# Fitting a minibinder to a DUF4325 protein, swap by swap

Near the end of a DUF4325 domain-containing protein from Lachnospiraceae sits a phenylalanine whose ring is surrounded by side chains from a 68-residue helical minibinder. That protein is our target, and the minibinder is our starting design. Every structure and binding outcome here comes from computation, not from measurement.

The target sequence: MTIKLKSFVNDAASKTNGLKLKIKLDAALYKKENISVDFEGINKYAFPFFNHSFVLLATPYGFQEIEQIEFLNISEDGMVIYKESMENAKFISELDEKQKRDVERIVNSIFDEK

The starting binder: MSEREKRIAKKLYAIIDEIEEESKEKGSPIYEVVTKARELLEEGKFDDLETLREAAIMLIALMLKLQQ

Co-folded model of the target and the binder:
């Protein structure tokens, strides 16, 4: 099954657009279909999109299954952003509890939170 | 952006500067990712606290990866 991004989003750059893709990907993954995502016409890419689509699905389905999804017409910039989003998610998922607390502490200090 | 959001963005620019310098020195592919993060901040694509927090989490993870 091929999901054409441009048919329902204008870019691959926002959380909202990522969640729209997540819903479609989740339905296809539940049916155990072979999936391709077509980025034709997409000229903006950012971490929130990938973090709220492919990354969110990596928890219930696993990174290996999500990484088998094929991409069509994605730019080099888009591929770099996607791969780094997934690599960061894997890295964070492998941190021990102290390291996870350190990340949270540093982020909270940037936002003046406890 | 509010004054609080501007203050947070300034801190993220400082973190970006450190990651860019270290990743370029090490020849790490992280350099391309952090350069893109800077462009998005400059374009105002991280314009509320939630998106700024996502950027911060990604930048801290990149910094930890450079230390490995």
């Amino acid at each position: 099954m091929t999901i054409k991004l441009k048919s329902f989003v204008n870019d691959a750059a926002s959380k909202t657009n990522g969640l729209k893709l997540k819903i479609k990907l989740d339905a296809a993954l539940y049916k155990k279909e072979n999936i391709s995502v077509d980025f034709e016409g997409i000229n903006k890419y950012a971490f929130p999109f990938f973090n709220h689509s492919f990354v969110l699905l990596a928890t219930p389905y696993g990174f290996q299954e999500i990484e088998q999804i094929e991409f069509l017409n994605i730019s080099e910039d888009g591929m770099v952003i996607y791969k780094e989003s997934m690599e960061n998610a894997k890295f964070i998922s492998e941190l021990d509890e102290k390291q996870k607390r350190d990340v949270e502490r540093i982020v909270n200090s940037i936002f003046d939170e406890k | 952006m509010s004054e609080r959001e501007k203050r947070i963005a300034k801190k993220l620019y400082a973190i970006i500067d450190e990651i860019e310098e270290e990743s370029k020195e090490k020849g790490s592919p992280i350099y391309e990712v952090v350069t893109k993060a800077r462009e998005l901040l400059e374009e105002g694509k991280f314009d509320d606290l939630e998106t700024l927090r996502e950027a911060a989490i990604m930048l801290i993870a990149l910094m930890l990866k450079l230390q490995q």

The phenylalanine is the target's Phe111, and it meets the binder's first and third helices. Each variant below is built on the best design so far and compared with it.

## Ala61 to Ile

Ala61, on the binder's third helix, rests against the target's Ile92. Can we swap it for Ile without worrying about losing binding?

Yes, binding is predicted to improve, and Ile61 is carried forward. It keeps the Ile92 contact and also reaches the target's Phe91, probably filling hydrophobic space that a methyl group leaves open. Elsewhere, the binder's Lys11 gains a hydrogen bond to the target's backbone at Ile110.

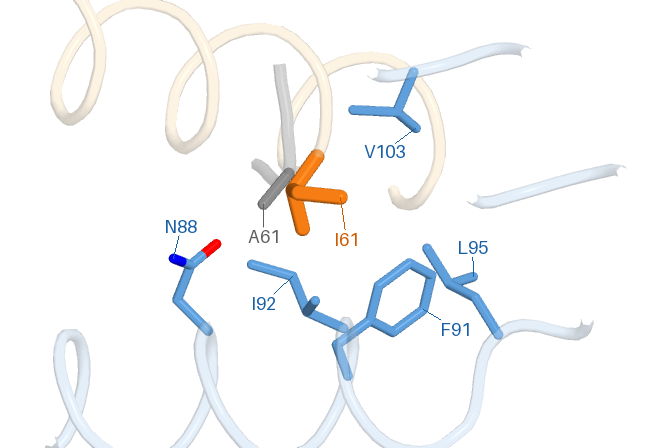
Binder Ala61 (gray) to Ile (orange), with target residues in blue, including Phe91 and Ile92. Dashes in these pictures mark polar contacts in a single prediction; the text goes by what most predictions agree on, which may be fewer bonds.

## Met58 to Leu and Lys65 to Tyr

On the same binder helix, Met58 lies against the target's Phe47 and Asn88, and Lys65 against its Phe91. What affinity change should we expect with Leu at 58 and Tyr at 65?

A large predicted decrease, so both swaps are dropped. The variant cannot be placed reliably on the target, which leaves no contacts to inspect. Branched leucine may fit poorly where flexible methionine lies, or tyrosine may be too bulky, but the two effects cannot be separated.

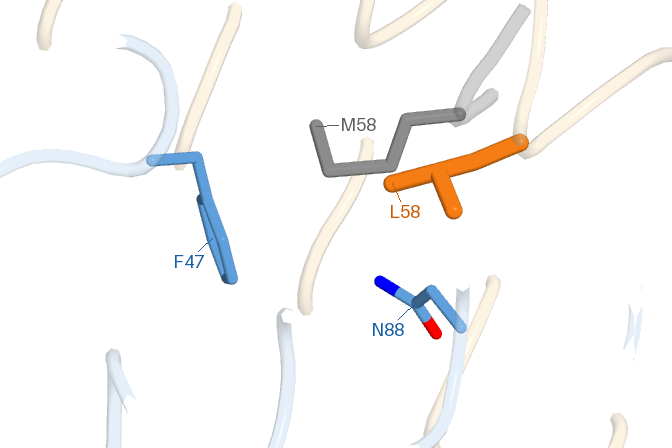
Binder Met58 to Leu, with the target's Phe47 and Asn88.

## Lys36 to Leu

Lys36, on the binder's second helix, forms a salt bridge with the target's Asp77 and leans on its Ile81. How does Leu here compare with the best design so far?

Binding is likely impaired in the model, and Lys36 stays. Leucine still touches Ile81 but has no charge to offer Asp77. That lost pairing is the probable cost, and a new hydrogen bond from the binder's Glu54 to the target's Asn51 does not appear to repay it.

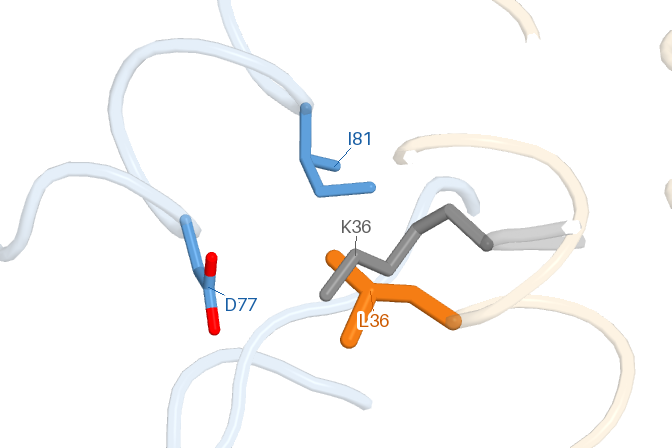
Binder Lys36 to Leu, with the target's Asp77 and Ile81.

## Glu21 to Lys and Lys45 to Tyr

Glu21, on the binder's first helix, has no lasting contact with the target. Lys45, in a binder loop, touches the target's Ala13 and Ala46 and sits near its Lys44. Can we put Lys at 21 and Tyr at 45 without sacrificing binding?

Yes, predicted binding improves greatly, and both swaps are kept. Tyr45 covers the same alanines, Lys21 finds no regular partner, and the binder's Ile60 picks up contact with the target's Val107. Replacing a positive charge near Lys44 with a neutral ring plausibly helps, though this variant alone cannot divide the credit between the swaps.

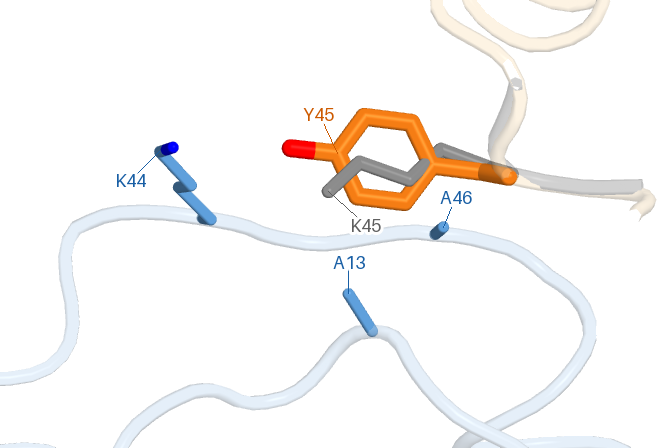
Binder Lys45 to Tyr, with the target's Ala13, Lys44 and Ala46.

## Glu54 to Thr and Leu62 to Tyr

On the binder's third helix, Glu54 rests against the target's His52 and hydrogen-bonds to it, while Leu62 only grazes the target's Glu84. What is the expected affinity change with Thr at 54 and Tyr at 62?

A predicted decrease, and the pair is set aside. Tyr62 hydrogen-bonds to the target's Glu84 and Asn88, but Thr54 loses His52 and merely brushes the neighboring Asn51. Among other shifts, the binder's Glu50 takes up a bond to His52, and its Met58 loses touch with Asn88. Giving up Glu54 may outweigh the new bonds, although either swap could be responsible.

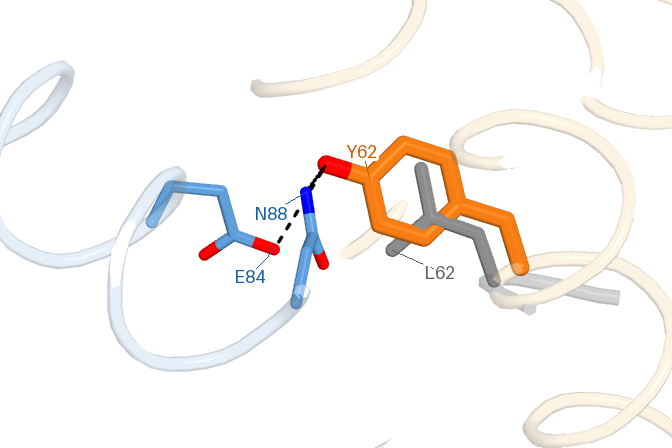
Binder Leu62 to Tyr, with the target's Glu84 and Asn88.

## Lys11 to Leu and Lys36 to Arg

Lys11, on the binder's first helix, touches the target's Ile110, bonds to its backbone and forms a salt bridge with the target's Asp112. The binder's Lys36 meets the target's Asp77 and Ile81. How do Leu at 11 and Arg at 36 fare against the best design so far?

Modelled binding is severely impaired, so both lysines remain. Arg36 preserves the Asp77 salt bridge, whereas Leu11 keeps only the packing against Ile110. That points toward the lost polar contacts at position 11, without clearing the arginine.

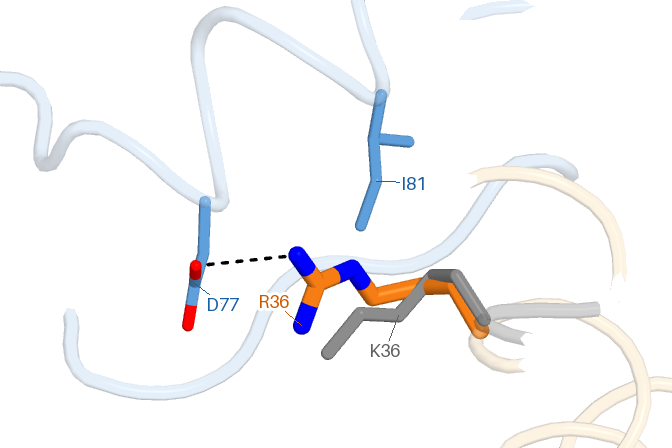
Binder Lys36 to Arg, with the target's Asp77 and Ile81.

## Tyr45 to Leu

The binder's loop residue Tyr45 lies over the target's Ala13 and Ala46. Can we order the Leu variant without fear of weaker binding?

No, binding is expected to drop, and Tyr45 stays. Leucine touches the target's Lys44 and Ala46 but loses Ala13, while the binder's Lys65 gains a salt bridge to the target's Glu84. Since leucine is also uncharged, avoiding repulsion seems to be only part of the story here. The broad ring probably fits this surface better.

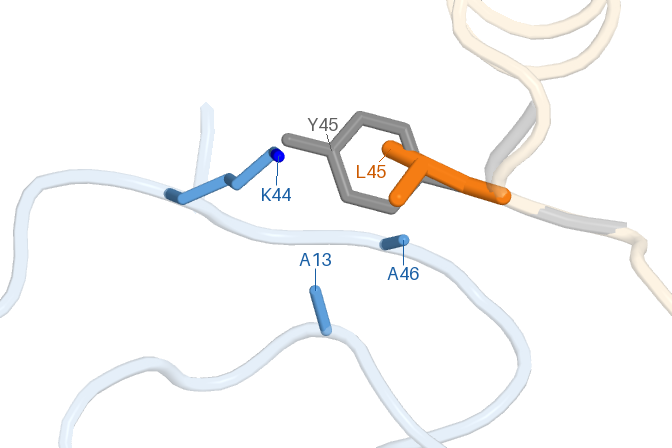
Binder Tyr45 to Leu, with the target's Ala13, Lys44 and Ala46.

## Glu54 to Ile

Back on the binder's third helix, Glu54 touches and hydrogen-bonds to the target's His52. What should happen to affinity with Ile in its place?

A large computed decrease, and the swap is discarded. No dependable bound arrangement emerges, so any explanation rests on chemistry. Isoleucine's side chain cannot hydrogen-bond to histidine, and it puts greasy bulk where a carboxylate used to be.

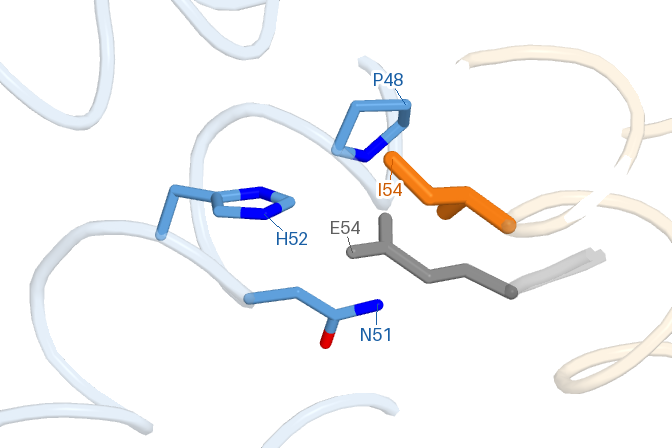
Binder Glu54 to Ile, with the target's Pro48, Asn51 and His52.

## Glu32 to Met

Glu32, on the binder's second helix, sits against the target's Val80. Where does a Met variant stand relative to the best design so far?

Its binding is predicted to be weaker, so Glu32 is retained. Methionine touches Val80 too, and nothing else changes at the interface. The contacts do not explain this result.

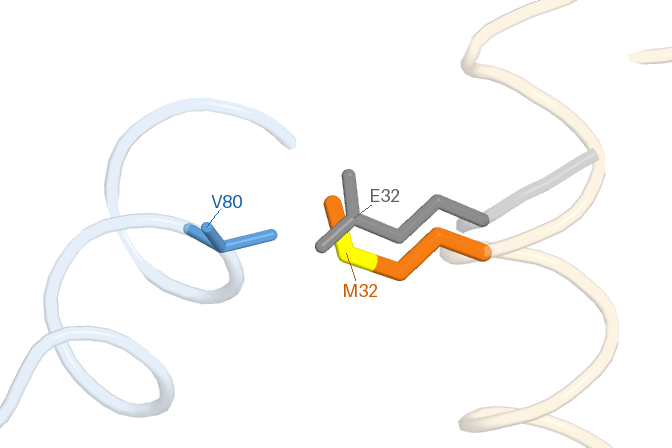
Binder Glu32 to Met, with the target's Val80.

## Glu54 to Asp

The binder's Glu54 reaches from the third helix to bond with the target's His52. Can we substitute Asp, which carries the same charge, and keep our binding?

No, the prediction is a drop, and Glu54 stays. Aspartate only skims the target's Asn51 and His52, and the hydrogen bond disappears. The binder's Lys11 also loses its bond to the target's Ile110 backbone. Aspartate is one carbon shorter than glutamate, which suggests that this position needs reach as well as polarity.

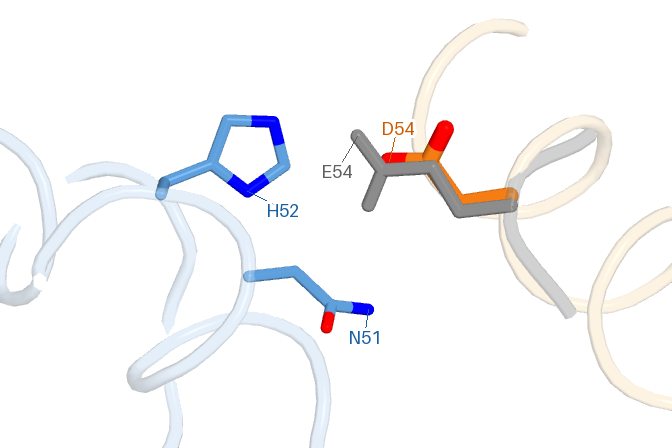
Binder Glu54 to Asp, with the target's Asn51 and His52.

## Lys11 to Gln

From the binder's first helix, Lys11 bonds to the target's Ile110 backbone and pairs with its Asp112. What affinity change do we expect from Gln?

A predicted decrease, so Lys11 is kept. Glutamine still lies against Ile110 but makes neither the hydrogen bond nor the salt bridge, just like leucine earlier. Being polar is apparently not enough, and lysine's length and positive charge probably matter.

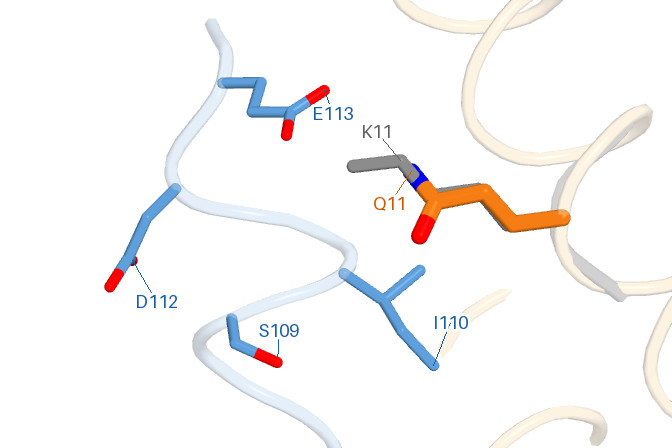
Binder Lys11 to Gln, with target residues including Ile110 and Asp112.

## Phe46 to Val

Phe46, in the binder's loop, nestles against the target's Phe47 and Pro48. How does Val here measure up to the best design so far?

Computed binding is impaired, and Phe46 remains. Valine holds on to Pro48 but no longer reaches Phe47. The much smaller side chain likely buries less of this hydrophobic patch.

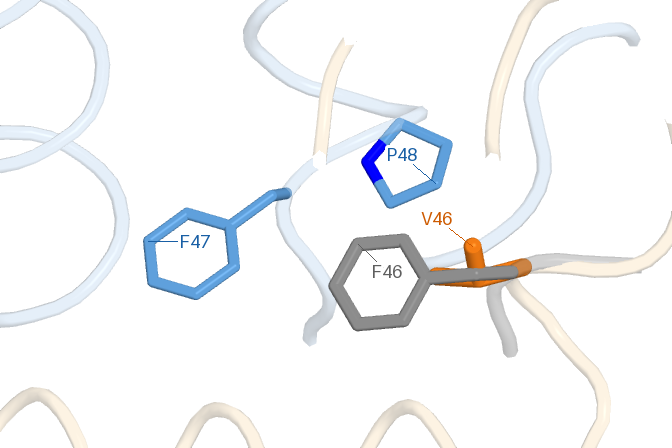
Binder Phe46 to Val, with the target's Phe47 and Pro48.

## Leu40 to Asn

Leu40, on the binder's second helix, presses against the target's Ala46 and Phe47. Can we change it to Asn without giving up binding?

Yes, binding is predicted to improve, and Asn40 joins the best design so far. It still touches Ala46 and now hydrogen-bonds to the backbone of the target's Tyr45 and Phe47. The likely lesson is that a hydrophobic-looking patch can expose backbone groups, which an amide can satisfy and leucine cannot. Elsewhere, the binder's Thr51 meets the target's Lys15, and the binder's Glu32 comes near the target's similarly charged Asp77.

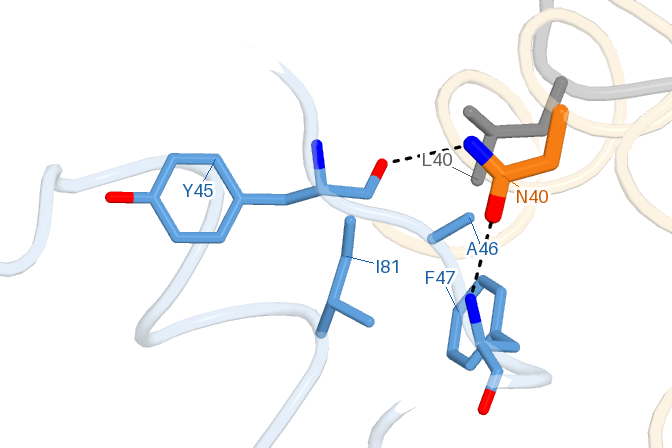
Binder Leu40 to Asn, with the target's Tyr45, Ala46, Phe47 and Ile81.

## Arg53 to Gln and Leu62 to Tyr

On the binder's third helix, Arg53 lies along the target's Val107 and Phe111 and hydrogen-bonds to its Asn108. The binder's Leu62 makes glancing contact with the target's Glu84. What is the expected affinity change with Gln at 53 and Tyr at 62?

None to speak of is predicted, and neither swap is adopted. Gln53 keeps only Phe111, while Tyr62 settles against Glu84 and bonds to it. The binder's Glu32 also moves away from the target's Asp77 and Val80. Gains and losses may cancel, or both swaps may matter little.

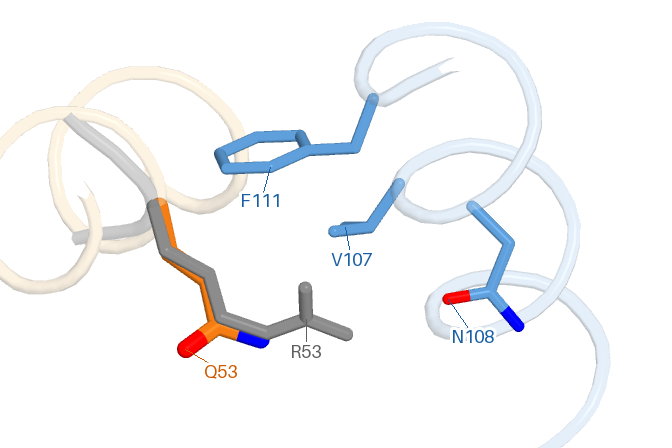
Binder Arg53 to Gln, with the target's Val107, Asn108 and Phe111.

## Ile8 to Val and Ile61 to Met

Ile8, on the binder's first helix, touches the target's Phe111. Ile61, on the third, touches the target's Phe91 and Ile92. How do Val at 8 and Met at 61 compare with the best design so far?

Predicted binding is comparable, so both isoleucines stay. Val8 still meets Phe111, and Met61 keeps its predecessor's partners while extending to the target's Leu95 and Val103. The wider contact may be offset by the cost of pinning down flexible methionine, or by valine's smaller size.

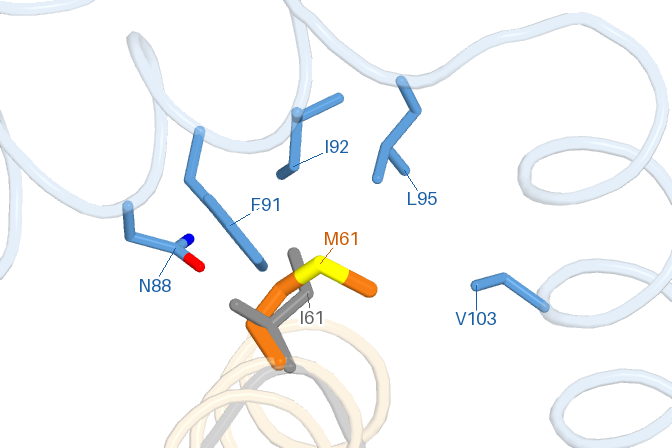
Binder Ile61 to Met, with target residues including Phe91, Ile92, Leu95 and Val103.

## Phe46 to Ile

The binder's loop sets Phe46 against the target's Phe47 and Pro48. Can we order Ile here without worrying about binding?

Yes, binding is expected to hold steady, though with no gain Phe46 stays. Isoleucine touches only Pro48, as valine does, so losing Phe47 cannot by itself explain valine's decline. Hydrophobic bulk may matter more here than an aromatic ring.

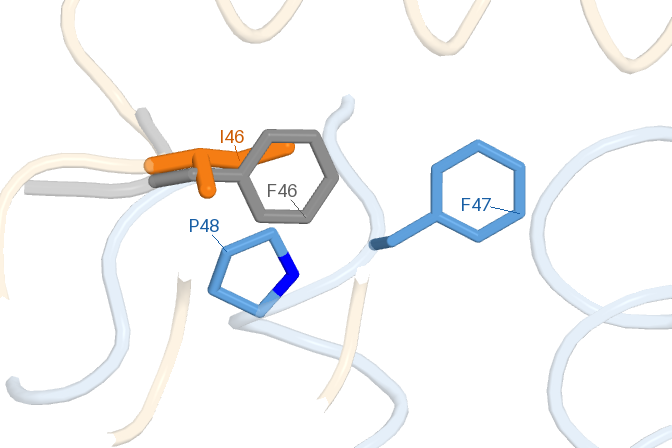
Binder Phe46 to Ile, with the target's Phe47 and Pro48.

## The swaps taken together

The best design overall carries Glu21 to Lys, Leu40 to Asn, Lys45 to Tyr and Ala61 to Ile. It is predicted to bind far better than the starting design, and its interface is modelled with confidence.

Its sequence: MSEREKRIAKKLYAIIDEIEKESKEKGSPIYEVVTKARENLEEGYFDDLETLREAAIMLIILMLKLQQ

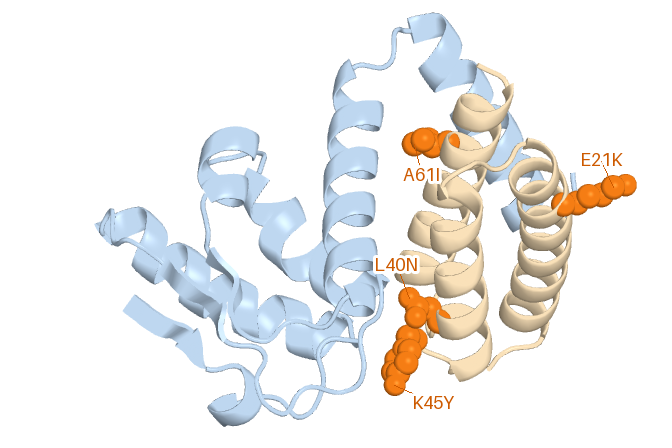
The whole final complex, with the target in pale blue, the binder in pale orange and the side chains that differ from the start as orange spheres.

## What this target wants from a binder

The predictions favor hydrophobic cover along the target's later helices. The binder's Ile8, Leu49 and Arg53 surround the target's Phe111, and its Ile60 lies on the target's Val103, Ile106 and Val107, though no variant tests these positions alone. The same caveat applies to the binder's Met58, against the target's Phe47 and Asn88. Binder position 61 favors a hydrophobic side chain large enough to reach the target's Phe91 as well as Ile92.

In the binder's loop, the predictions favor tyrosine at 45, over the target's Ala13 and Ala46, and phenylalanine or isoleucine at 46, against its Pro48.

The polar preferences look more exacting. The favored binder has Glu54 for the target's His52, Asn40 for its backbone around Ala46, and a positive charge at 36 for its Asp77. It also keeps Lys11 beside the target's Ile110, although that lysine's polar contacts do not appear in the final model.

The predictions argue against shortening the binder's Glu54 or making it hydrophobic, neutralizing its Lys11 or Lys36, shrinking position 46 to valine, and putting methionine at 32. A positive charge beside the target's Lys44 is probably best avoided too.